Antibody variants against Staphylococcus aureus glycerol-3-phosphate cytidylyltransferase

The target, glycerol-3-phosphate cytidylyltransferase from Staphylococcus aureus: MKRVITYGTYDLLHYGHIELLRRAREMGDYLIVALSTDEFNQIKHKKSYYDYEQRKMMLESIRYVDLVIPEKGWGQKEDDVEKFDVDVFVMGHDWEGEFDFLKDKCEVIYLKRTEGISTTKIKQELYGKDAK

The starting antibody Fv: VH: EVQLVQSGAEVKKPGSSVKVSCKASGGTFRSLYISWVRQAPGQGLEWMGAIIPKSGLTNYAQKFQGRVTITADESTSTAYMELSSLRSEDTAVYYCARQDYDEDAVQYWGQGTLVTVSS VL: NFMLTQPHSVSESPGKTVTISCTRSSGKIGLGSVQWYQQRPGSAPTTVIYESDKRASGVPDRFSGSIDSSSNSASLTISGLKTEDEADYYCQSIDPITTYDVFGGGTKLTVL

Here is the predicted structure of the unmutated complex.
């Protein structure tokens, strides 16, 4: 079994999130998503629209996701790679190089996001279009 | 709405310790994230560390590791920052700031506590 | 760890627009949210911008925050500058890996 892990908040799920998860799943046989807790988002000075349990339910409904675990921070990524015998560690391209310290433990891959899709762009398109 | 009120100014000798309090009122203490930031005279803001009162989890800036202890007392809705082995360069205004995870991600600041370290 | 670099001072005339930059030394700006704080002499800081581009309650809409990936910087822009805007301004961002908060060195805004 080839195990893949990725991390994120995954708030306000959109097509780009699903595409990232699909591509991550294709790199192995089992995809683990470590989902940021509300407390960890607070530490990051973020507030998600959906709370942790709502975001977890949404992720668990996606056919590409095999397991959701909490992301609480504090050096957890090294521990998770060891604990879950992770073969592939995947993050979005904006993180390029930031997790290379894990390369002695597993393969580290940075995926380019789907062009033209973001929560910001979707909000702009929705707000810029009247409810017609 | 949570308000933060800090303890009064202190004058300390080198080598001693100081413990500054930060009392939260008007809200839920357990939902707070409380950080401590200091500002030496004429200088910028310097993050020292933070606590999540609900779990007791702390994180300290590397510069202060081993000298700073941040605690929270839920029964009194009060956070504390203790800095040991004081030096003259520790003279600063010490602020607590909070963010409530049940609200937006805005940080609100206490009034500040002047700590003066002089021989 | 990364640093946030701000200009030491900026000045501009009332009614004009000023932009204060905040440049991240390593890693991409915006991986952690960016906050902006205003501090008047003798007072505690107050939040102006949070989550990179959102105004705190009560902050005039002439204050705005933005991220520029090409320069790896955040910016605070104040339009319609007023004498009451004269203050020190600090950017702040978290390192989402270590969870350390990082403050910029601060910028003194003078309104002439």
């Amino acid at each position: 079994m080839k195990r893949v892990i990725t991390y994120g908040t995954y708030d306000l799920l959109h097509y780009g999130h699903i595409e990232l998860l699909r591509r991550a799943r294709e790199m192995g046989d089992y995809l683990i998503v470590a989902l940021s807790t509300d407390e960890f988002n607070q530490i990051k000075h973020k507030k998600s629209y959906y709370d942790y349990e709502q975001r977890k339910m949404m992720l668990e409904s996606i056919r590409y996701v095999d397991l959701v675990i909490p992301e609480k921070g504090w050096g957890q990524k090294e521990d998770d790679v060891e604990k879950f015998d992770v073969d592939v560690f995947v993050m979005g391209h904006d993180w390029e190089g930031e997790f290379d310290f894990l390369k002695d433990k597993c393969e580290v891959i940075y995926l380019k996001r789907t062009e033209g899709i973001s929560t910001t762009k979707i909000k702009q398109e929705l707000y810029g279009k009247d409810a017609k | 709405e949570v308000q933060l009120v800090q303890s009064g100014a202190e004058v300390k000798k080198p080598g001693s310790s100081v413990k500054v309090s930060c009392k939260a009122s008007g809200g839920t203490f357990r939902s707070l994230y409380i950080s401590w930031v200091r500002q030496a005279p004429g200088q910028g803001l310097e993050w020292m560390g933070a606590i999540i009162p609900k779990s007791g989890l702390t994180n300290y800036a590397q510069k202060f590791q081993g000298r700073v202890t941040i605690t929270a007392d839920e029964s009194t809705s009060t956070a504390y920052m203790e800095l040991s082995s004081l030096r003259s360069e520790d003279t600063a205004v010490y602020y607590c700031a909070r963010q409530d995870y049940d609200e937006d991600a805005v940080q609100y600041w206490g009034q500040g506590t002047l700590v003066t370290v002089s021989s | 760890n990364f640093m946030l670099t701000q200009p030491h001072s900026v000045s501009e005339s009332p009614g004009k627009t000023v932009t204060i930059s905040c440049t991240r030394s390593s890693g991409k700006i915006g991986l952690g949210s960016v906050q902006w704080y205003q501090q008047r002499p003798g007072s505690a800081p107050t939040t102006v911008i949070y989550e990179s581009d959102k105004r705190a309650s009560g902050v005039p809409d002439r204050f705005s925050g933005s991220i520029d990936s090409s320069s790896n910087s955040a910016s605070l822009t104040i339009s319609g500058l007023k004498t009451e805007d004269e203050a020190d301004y600090y950017c702040q961002s978290i390192d989402p890996i270590t969870t350390y908060d990082v403050f910029g060195g601060g910028t003194k805004l003078t309104v002439l």

The antibody meets target helix residues Phe40, Gln42, Ile43 and Lys44, the following loop from His45 to Lys47, and a neighbouring surface bearing Trp74, Asp94, Trp95 and Phe99. Numbering is sequential along each chain, and residues without a heavy-chain or light-chain label belong to the target. Every structure and outcome here is a computer prediction, with no assay behind it. Each design is compared with the baseline, the best one so far.

What does light-chain L31V do in CDR-L1? It is predicted to be deleterious. Valine touches Asp94 and Trp95 just as leucine does, but the shorter, branched side chain may fit them less well. Heavy-chain contacts with Gln42 also rearrange.

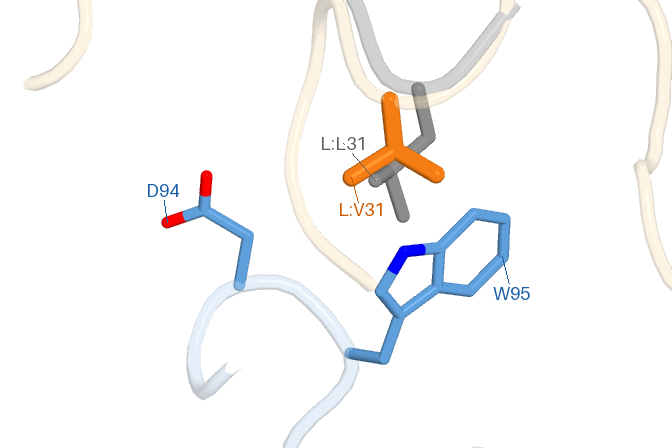
Light-chain L31V beside Asp94 and Trp95, with the old side chain gray, the new one orange and target residues blue. Each close-up shows one of several predicted models, with close polar atoms joined by dashes; the discussion ignores those that don't recur across predictions.

How do heavy-chain L57R and Y101S fare together? The pair is predicted to be beneficial and enters the baseline. In CDR-H2, leucine has no steady partner, whereas arginine lies against Trp74, as its flat, charged end often does with aromatic rings. In CDR-H3, serine gives up tyrosine's contact with Gln42 but keeps the backbone hydrogen bond to Lys47. Neither mutation can be credited alone.

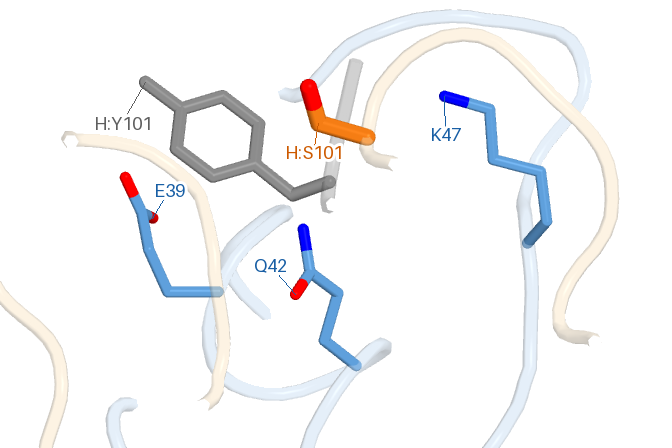
Heavy-chain Y101S with Glu39, Gln42 and Lys47.

What about two methionines, heavy-chain Q99M and light-chain T99M? The prediction is deleterious. The first still touches Gln42 and His45 but cannot make glutamine's side-chain hydrogen bonds to them. The second adds Lys44 and Trp74 to threonine's contacts, while heavy-chain Arg57 and Asn59 lose Trp74.

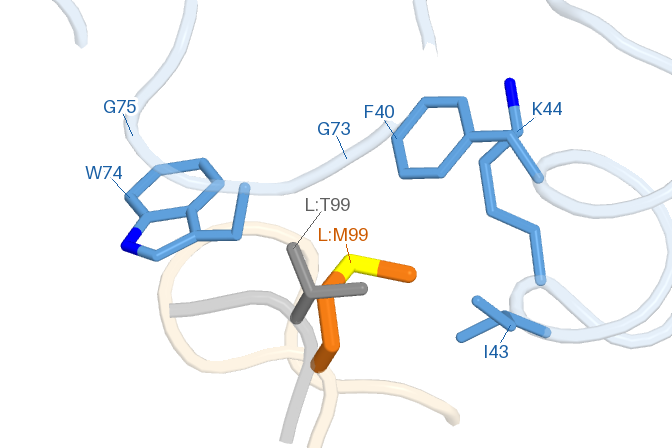
Light-chain T99M among Phe40, Ile43, Lys44 and Trp74.

What happens with heavy-chain L32Q, R57L and Q99L plus light-chain D53T? This design is predicted to be strongly deleterious. Heavy-chain Leu57 loses Trp74, and heavy-chain Leu99 replaces the hydrogen bonds to Gln42 and His45 with simple contact to His45. The other two positions hardly meet the target, so the leucines are plausible causes, though unproven.

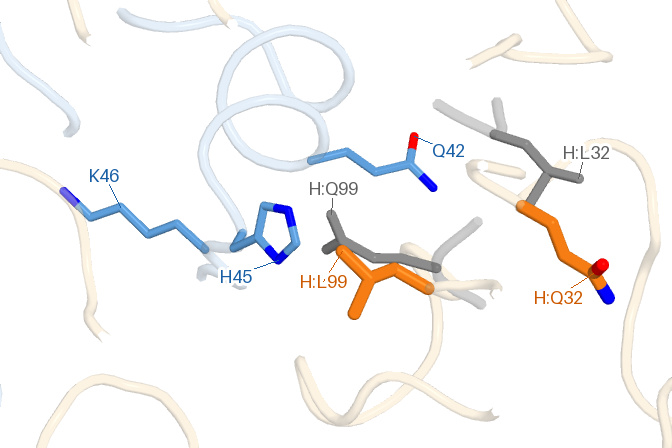
Heavy-chain Q99L and L32Q near Gln42, His45 and Lys46.

What does light-chain T99M do alone? It is predicted to be neutral, and the baseline stands. Methionine covers Phe40 and Ile43 from CDR-L3, as threonine does. This suggests that the double methionine design suffers from heavy-chain Q99M or from the pairing.

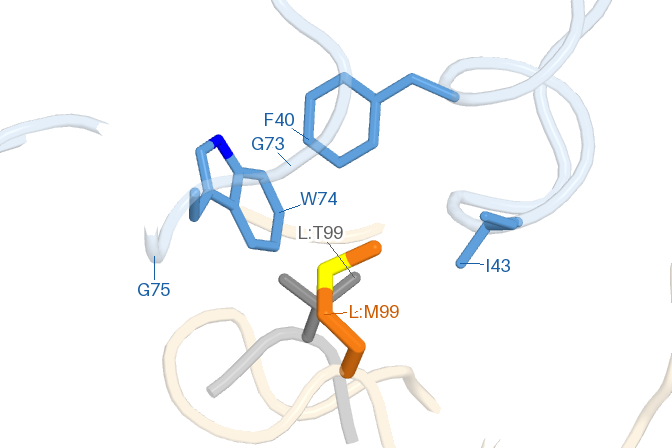
Light-chain T99M beside Phe40, Ile43 and Trp74.

How does heavy-chain Q99M behave alongside light-chain G32E? Together they are predicted to be deleterious. Methionine again rests on Gln42 and His45 without glutamine's hydrogen bonds. The glutamate, replacing a glycine with no steady partner, only grazes Lys44 and Trp95, perhaps too little to compensate.

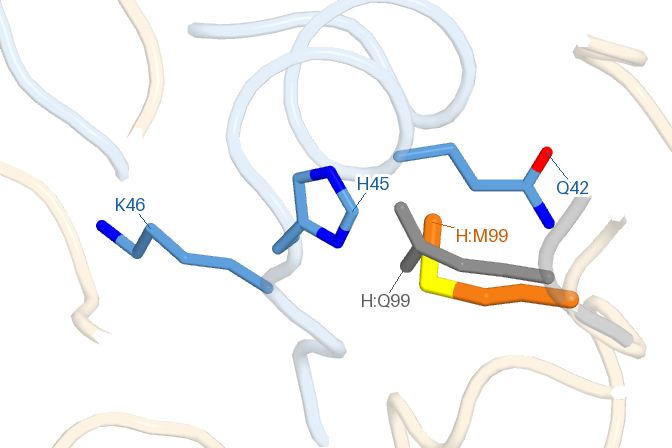
Heavy-chain Q99M with Gln42, His45 and Lys46.

What follows from heavy-chain R57S and T58W with light-chain K28R and Q35S? The predicted effect is strongly deleterious. In the baseline, heavy-chain Arg57 lies on Trp74 and heavy-chain Thr58 brushes it, while light-chain Lys28 meets His93 and Asp94 and light-chain Gln35 touches His45. The variant cannot be placed reliably on the target, so there are no new contacts to explain the result.

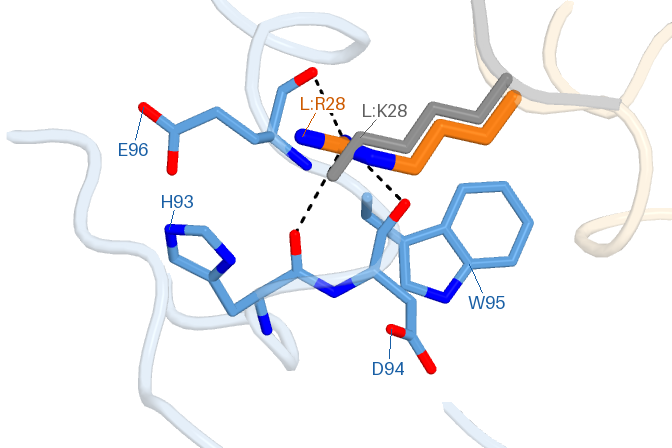
Light-chain K28R near His93, Asp94, Trp95 and Glu96.

What if light-chain T99E brings a charge to CDR-L3? It is predicted to be deleterious. Glutamate keeps Ile43, touches Trp74 and hydrogen bonds to its backbone, but leaves Phe40, and heavy-chain Arg57 and Asn59 lose Trp74. One hydrogen bond may not repay the cost of drawing a carboxylate out of water into this hydrophobic patch.

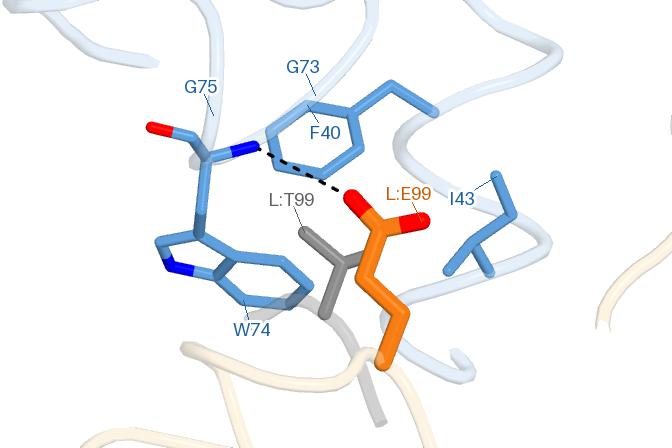
Light-chain T99E among Phe40, Ile43 and Trp74.

Where do heavy-chain S31N and Q99M lead? This pair is predicted to be deleterious. Asparagine in CDR-H1 keeps serine's backbone hydrogen bond to Gln42 and adds no partner. Methionine forfeits the hydrogen bond to His45, a possible cost, and light-chain Ile97 slips off the target's Phe99.

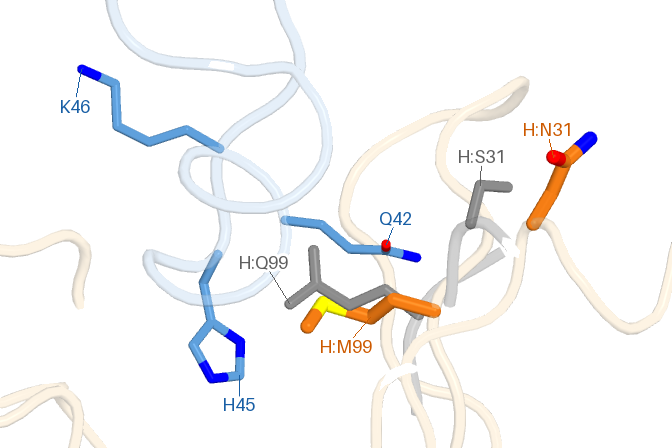
Heavy-chain Q99M and S31N near Gln42, His45 and Lys46.

How does the site respond to light-chain P96W? The mutation is predicted to be slightly deleterious. Tryptophan keeps proline's contact with Trp95 and also reaches Trp74, but heavy-chain Arg57 and Asn59 lose that residue and light-chain Lys28 no longer rests on Asp94. The larger ring seems to gain contact at the expense of other residues.

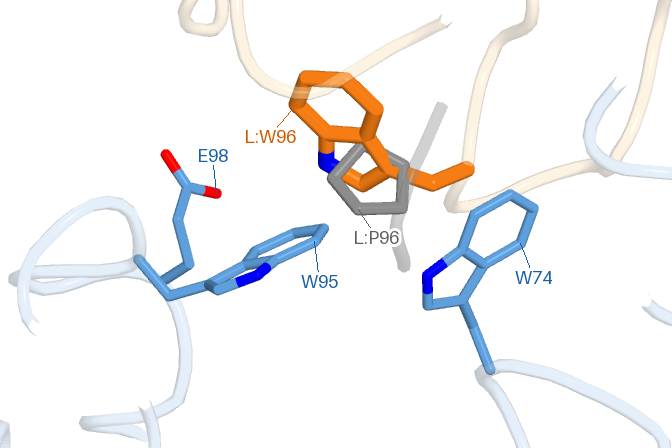
Light-chain P96W with Trp74, Trp95 and Glu98.

What comes of heavy-chain R57Y with light-chain K28Y, L31M and E51D? The set is predicted to be deleterious. Heavy-chain Tyr57 meets Ile43 instead of Trp74, light-chain Tyr28 exchanges His93 for Glu98, and light-chain Met31 loses Asp94. Light-chain Asp51 lacks glutamate's hydrogen bond to the Lys47 backbone, perhaps because it is shorter. The whole antibody also shifts, which obscures the cause.

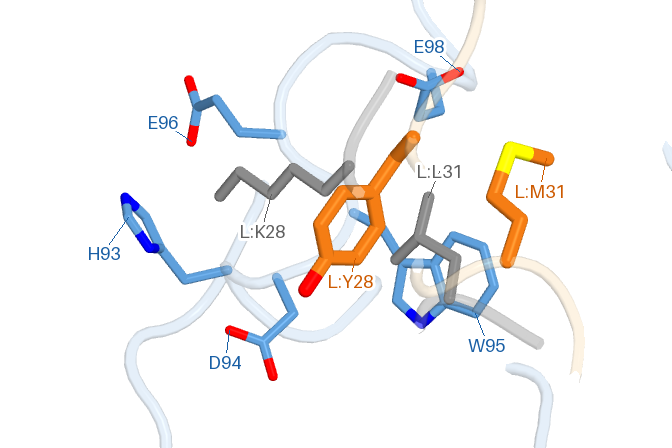
Light-chain K28Y and L31M beside His93, Asp94, Trp95 and Glu98.

What if heavy-chain Q99M joins light-chain G32E, I94V and T99M? The combination is predicted to be beneficial, and all four enter the baseline. Heavy-chain Met99 lies against Gln42 and His45, with a backbone hydrogen bond to Gln42. Light-chain Glu32 now rests on Trp95, light-chain Val94 meets Lys44 and His45 where isoleucine meets Ile43 and Lys44, and light-chain Met99 adds Trp74 to Phe40 and Ile43.

Three of these mutations appear in earlier neutral or deleterious designs, so context evidently matters. The smaller valine may let the others settle, but no design isolates it.

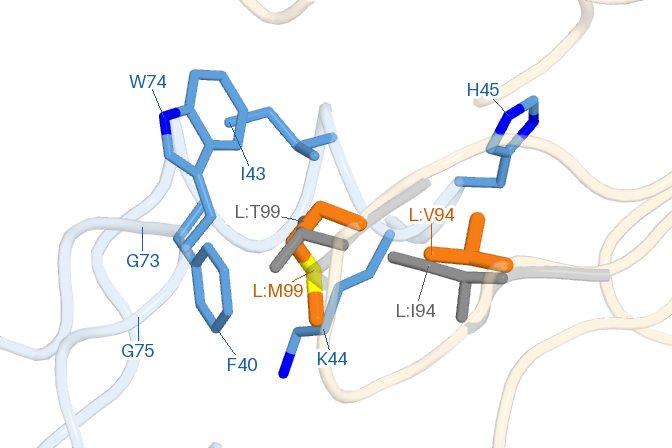
Light-chain T99M and I94V among Phe40, Ile43, Lys44, His45 and Trp74.

How do light-chain R55E and M99V compare with this baseline? They are predicted to be neutral and are not kept. Glutamate in CDR-L2 forms a salt bridge with Lys132 where arginine has no steady partner, while valine holds Phe40 and Trp74 but loses Ile43. The effects may cancel, or both may be small.

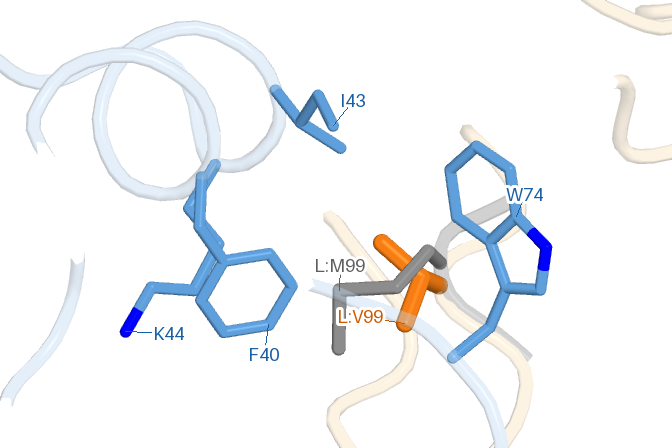
Light-chain M99V with Phe40, Ile43, Lys44 and Trp74.

What is the effect of heavy-chain I52N and D100Y? It is predicted to be strongly deleterious. In the baseline, the isoleucine rests on Glu39 and Ile43, and the aspartate only skims Gln42. Losing a hydrophobic contact or adding bulk to CDR-H3 could each matter, but the variant has no dependable modelled placement to tell us.

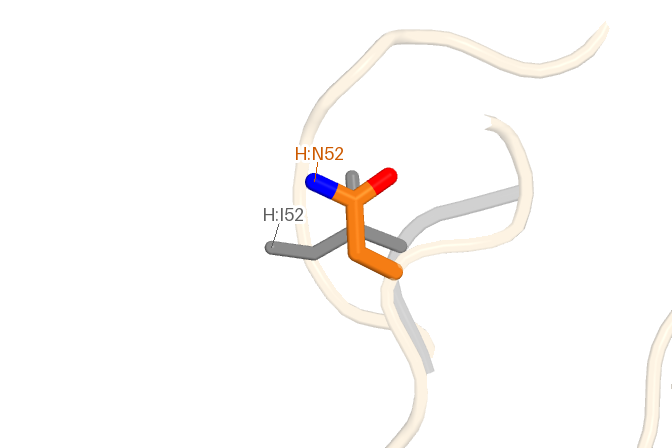
Heavy-chain I52N, with the old binder laid onto the new pose and no target residue near enough to draw.

What do heavy-chain M99G and S101Y do within CDR-H3? The prediction is neutral, leaving the baseline in place. Glycine gives up nearly all of methionine's contact with Gln42 and His45. Tyrosine keeps the backbone hydrogen bond to Lys47 and spreads over Asp38, Glu39 and Gln42, which may make up the difference.

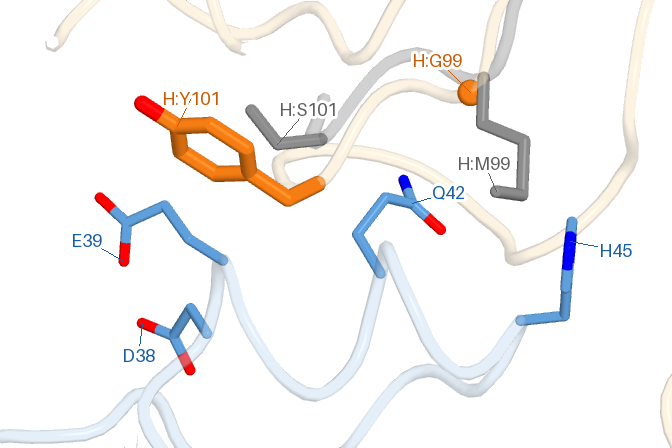
Heavy-chain S101Y and M99G near Asp38, Glu39, Gln42 and His45.

What about light-chain Q92S in CDR-L3? It is predicted to be beneficial and joins the baseline. Glutamine hydrogen bonds to His45, whereas serine has no steady target contact, so the direct contacts do not explain the gain. A smaller residue may ease crowding around His45. Elsewhere, heavy-chain Arg57 gains a hydrogen bond to the Trp74 backbone, and light-chain Met99 takes over Lys44 from light-chain Val94.

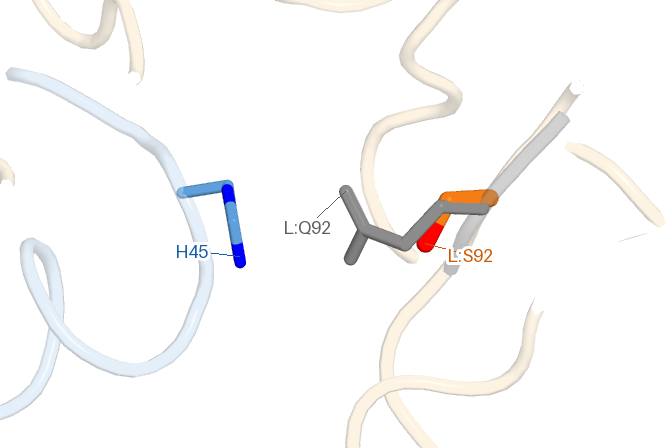
Light-chain Q92S beside His45.

How do heavy-chain R57Q and M99S fare? They are predicted to be deleterious, though with some doubt, and are not kept. Glutamine stays on Trp74 but loses arginine's hydrogen bond to its backbone. Serine hydrogen bonds to Gln42 but lacks methionine's packing against Gln42 and His45.

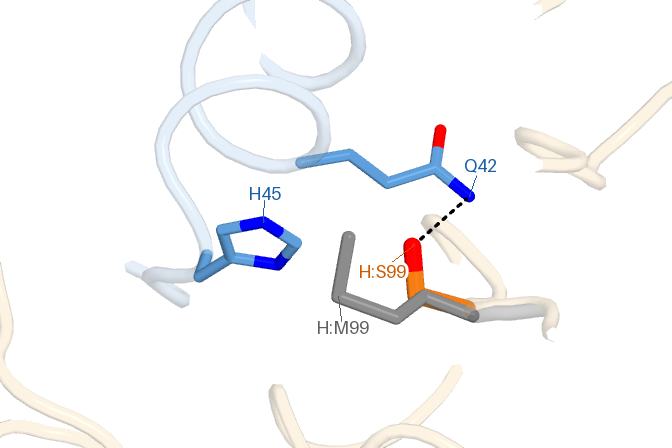
Heavy-chain M99S with Gln42 and His45.

The best design overall carries heavy-chain L57R, Q99M and Y101S with light-chain G32E, Q92S, I94V and T99M. It is predicted to bind far better than the start, and its interface is modelled with confidence.

Its sequence: VH: EVQLVQSGAEVKKPGSSVKVSCKASGGTFRSLYISWVRQAPGQGLEWMGAIIPKSGRTNYAQKFQGRVTITADESTSTAYMELSSLRSEDTAVYYCARMDSDEDAVQYWGQGTLVTVSS VL: NFMLTQPHSVSESPGKTVTISCTRSSGKIGLESVQWYQQRPGSAPTTVIYESDKRASGVPDRFSGSIDSSSNSASLTISGLKTEDEADYYCSSVDPITMYDVFGGGTKLTVL

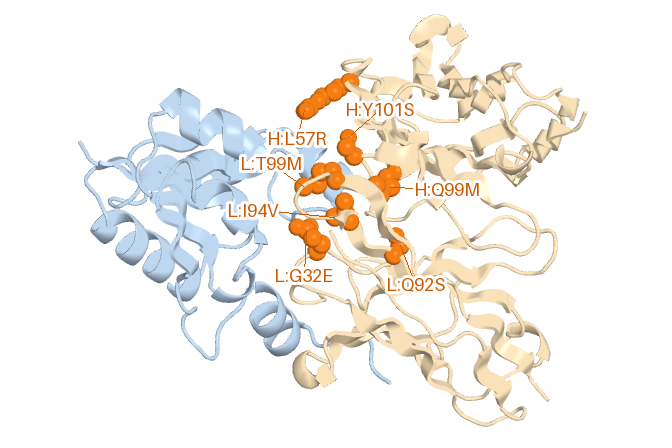
The whole final complex, with the target pale blue, the binder pale orange and side chains that differ from the start as orange spheres.

What, then, does this target want from a binder? The predictions favor close coverage of Phe40 through Lys47, flanked by contacts with Trp74 and Trp95. Heavy-chain Tyr33 and Ile52 offer nonpolar surface to Ile43, and an uncharged side chain at light-chain position 99 suits the patch around Phe40. Arginine at heavy-chain position 57 can both pack and hydrogen bond at Trp74, although it is never varied alone. Against Trp95, leucine is preferred to valine at light-chain position 31, and proline slightly to tryptophan at light-chain position 96.

Around His45, fit appears to matter more than keeping every hydrogen bond. Light-chain Ser33, Asp101 and Glu51 supply polar partners for that target loop, yet a small serine is favored at light-chain position 92. Methionine at heavy-chain position 99 is part of a gain only in the company of light-chain Glu32, Val94 and Met99.

The predictions argue against a carboxylate at light-chain position 99. They also counsel caution with combinations that replace heavy-chain Ile52 or Arg57, or light-chain Gln35 or Glu51, although the separate cost of each replacement is unknown.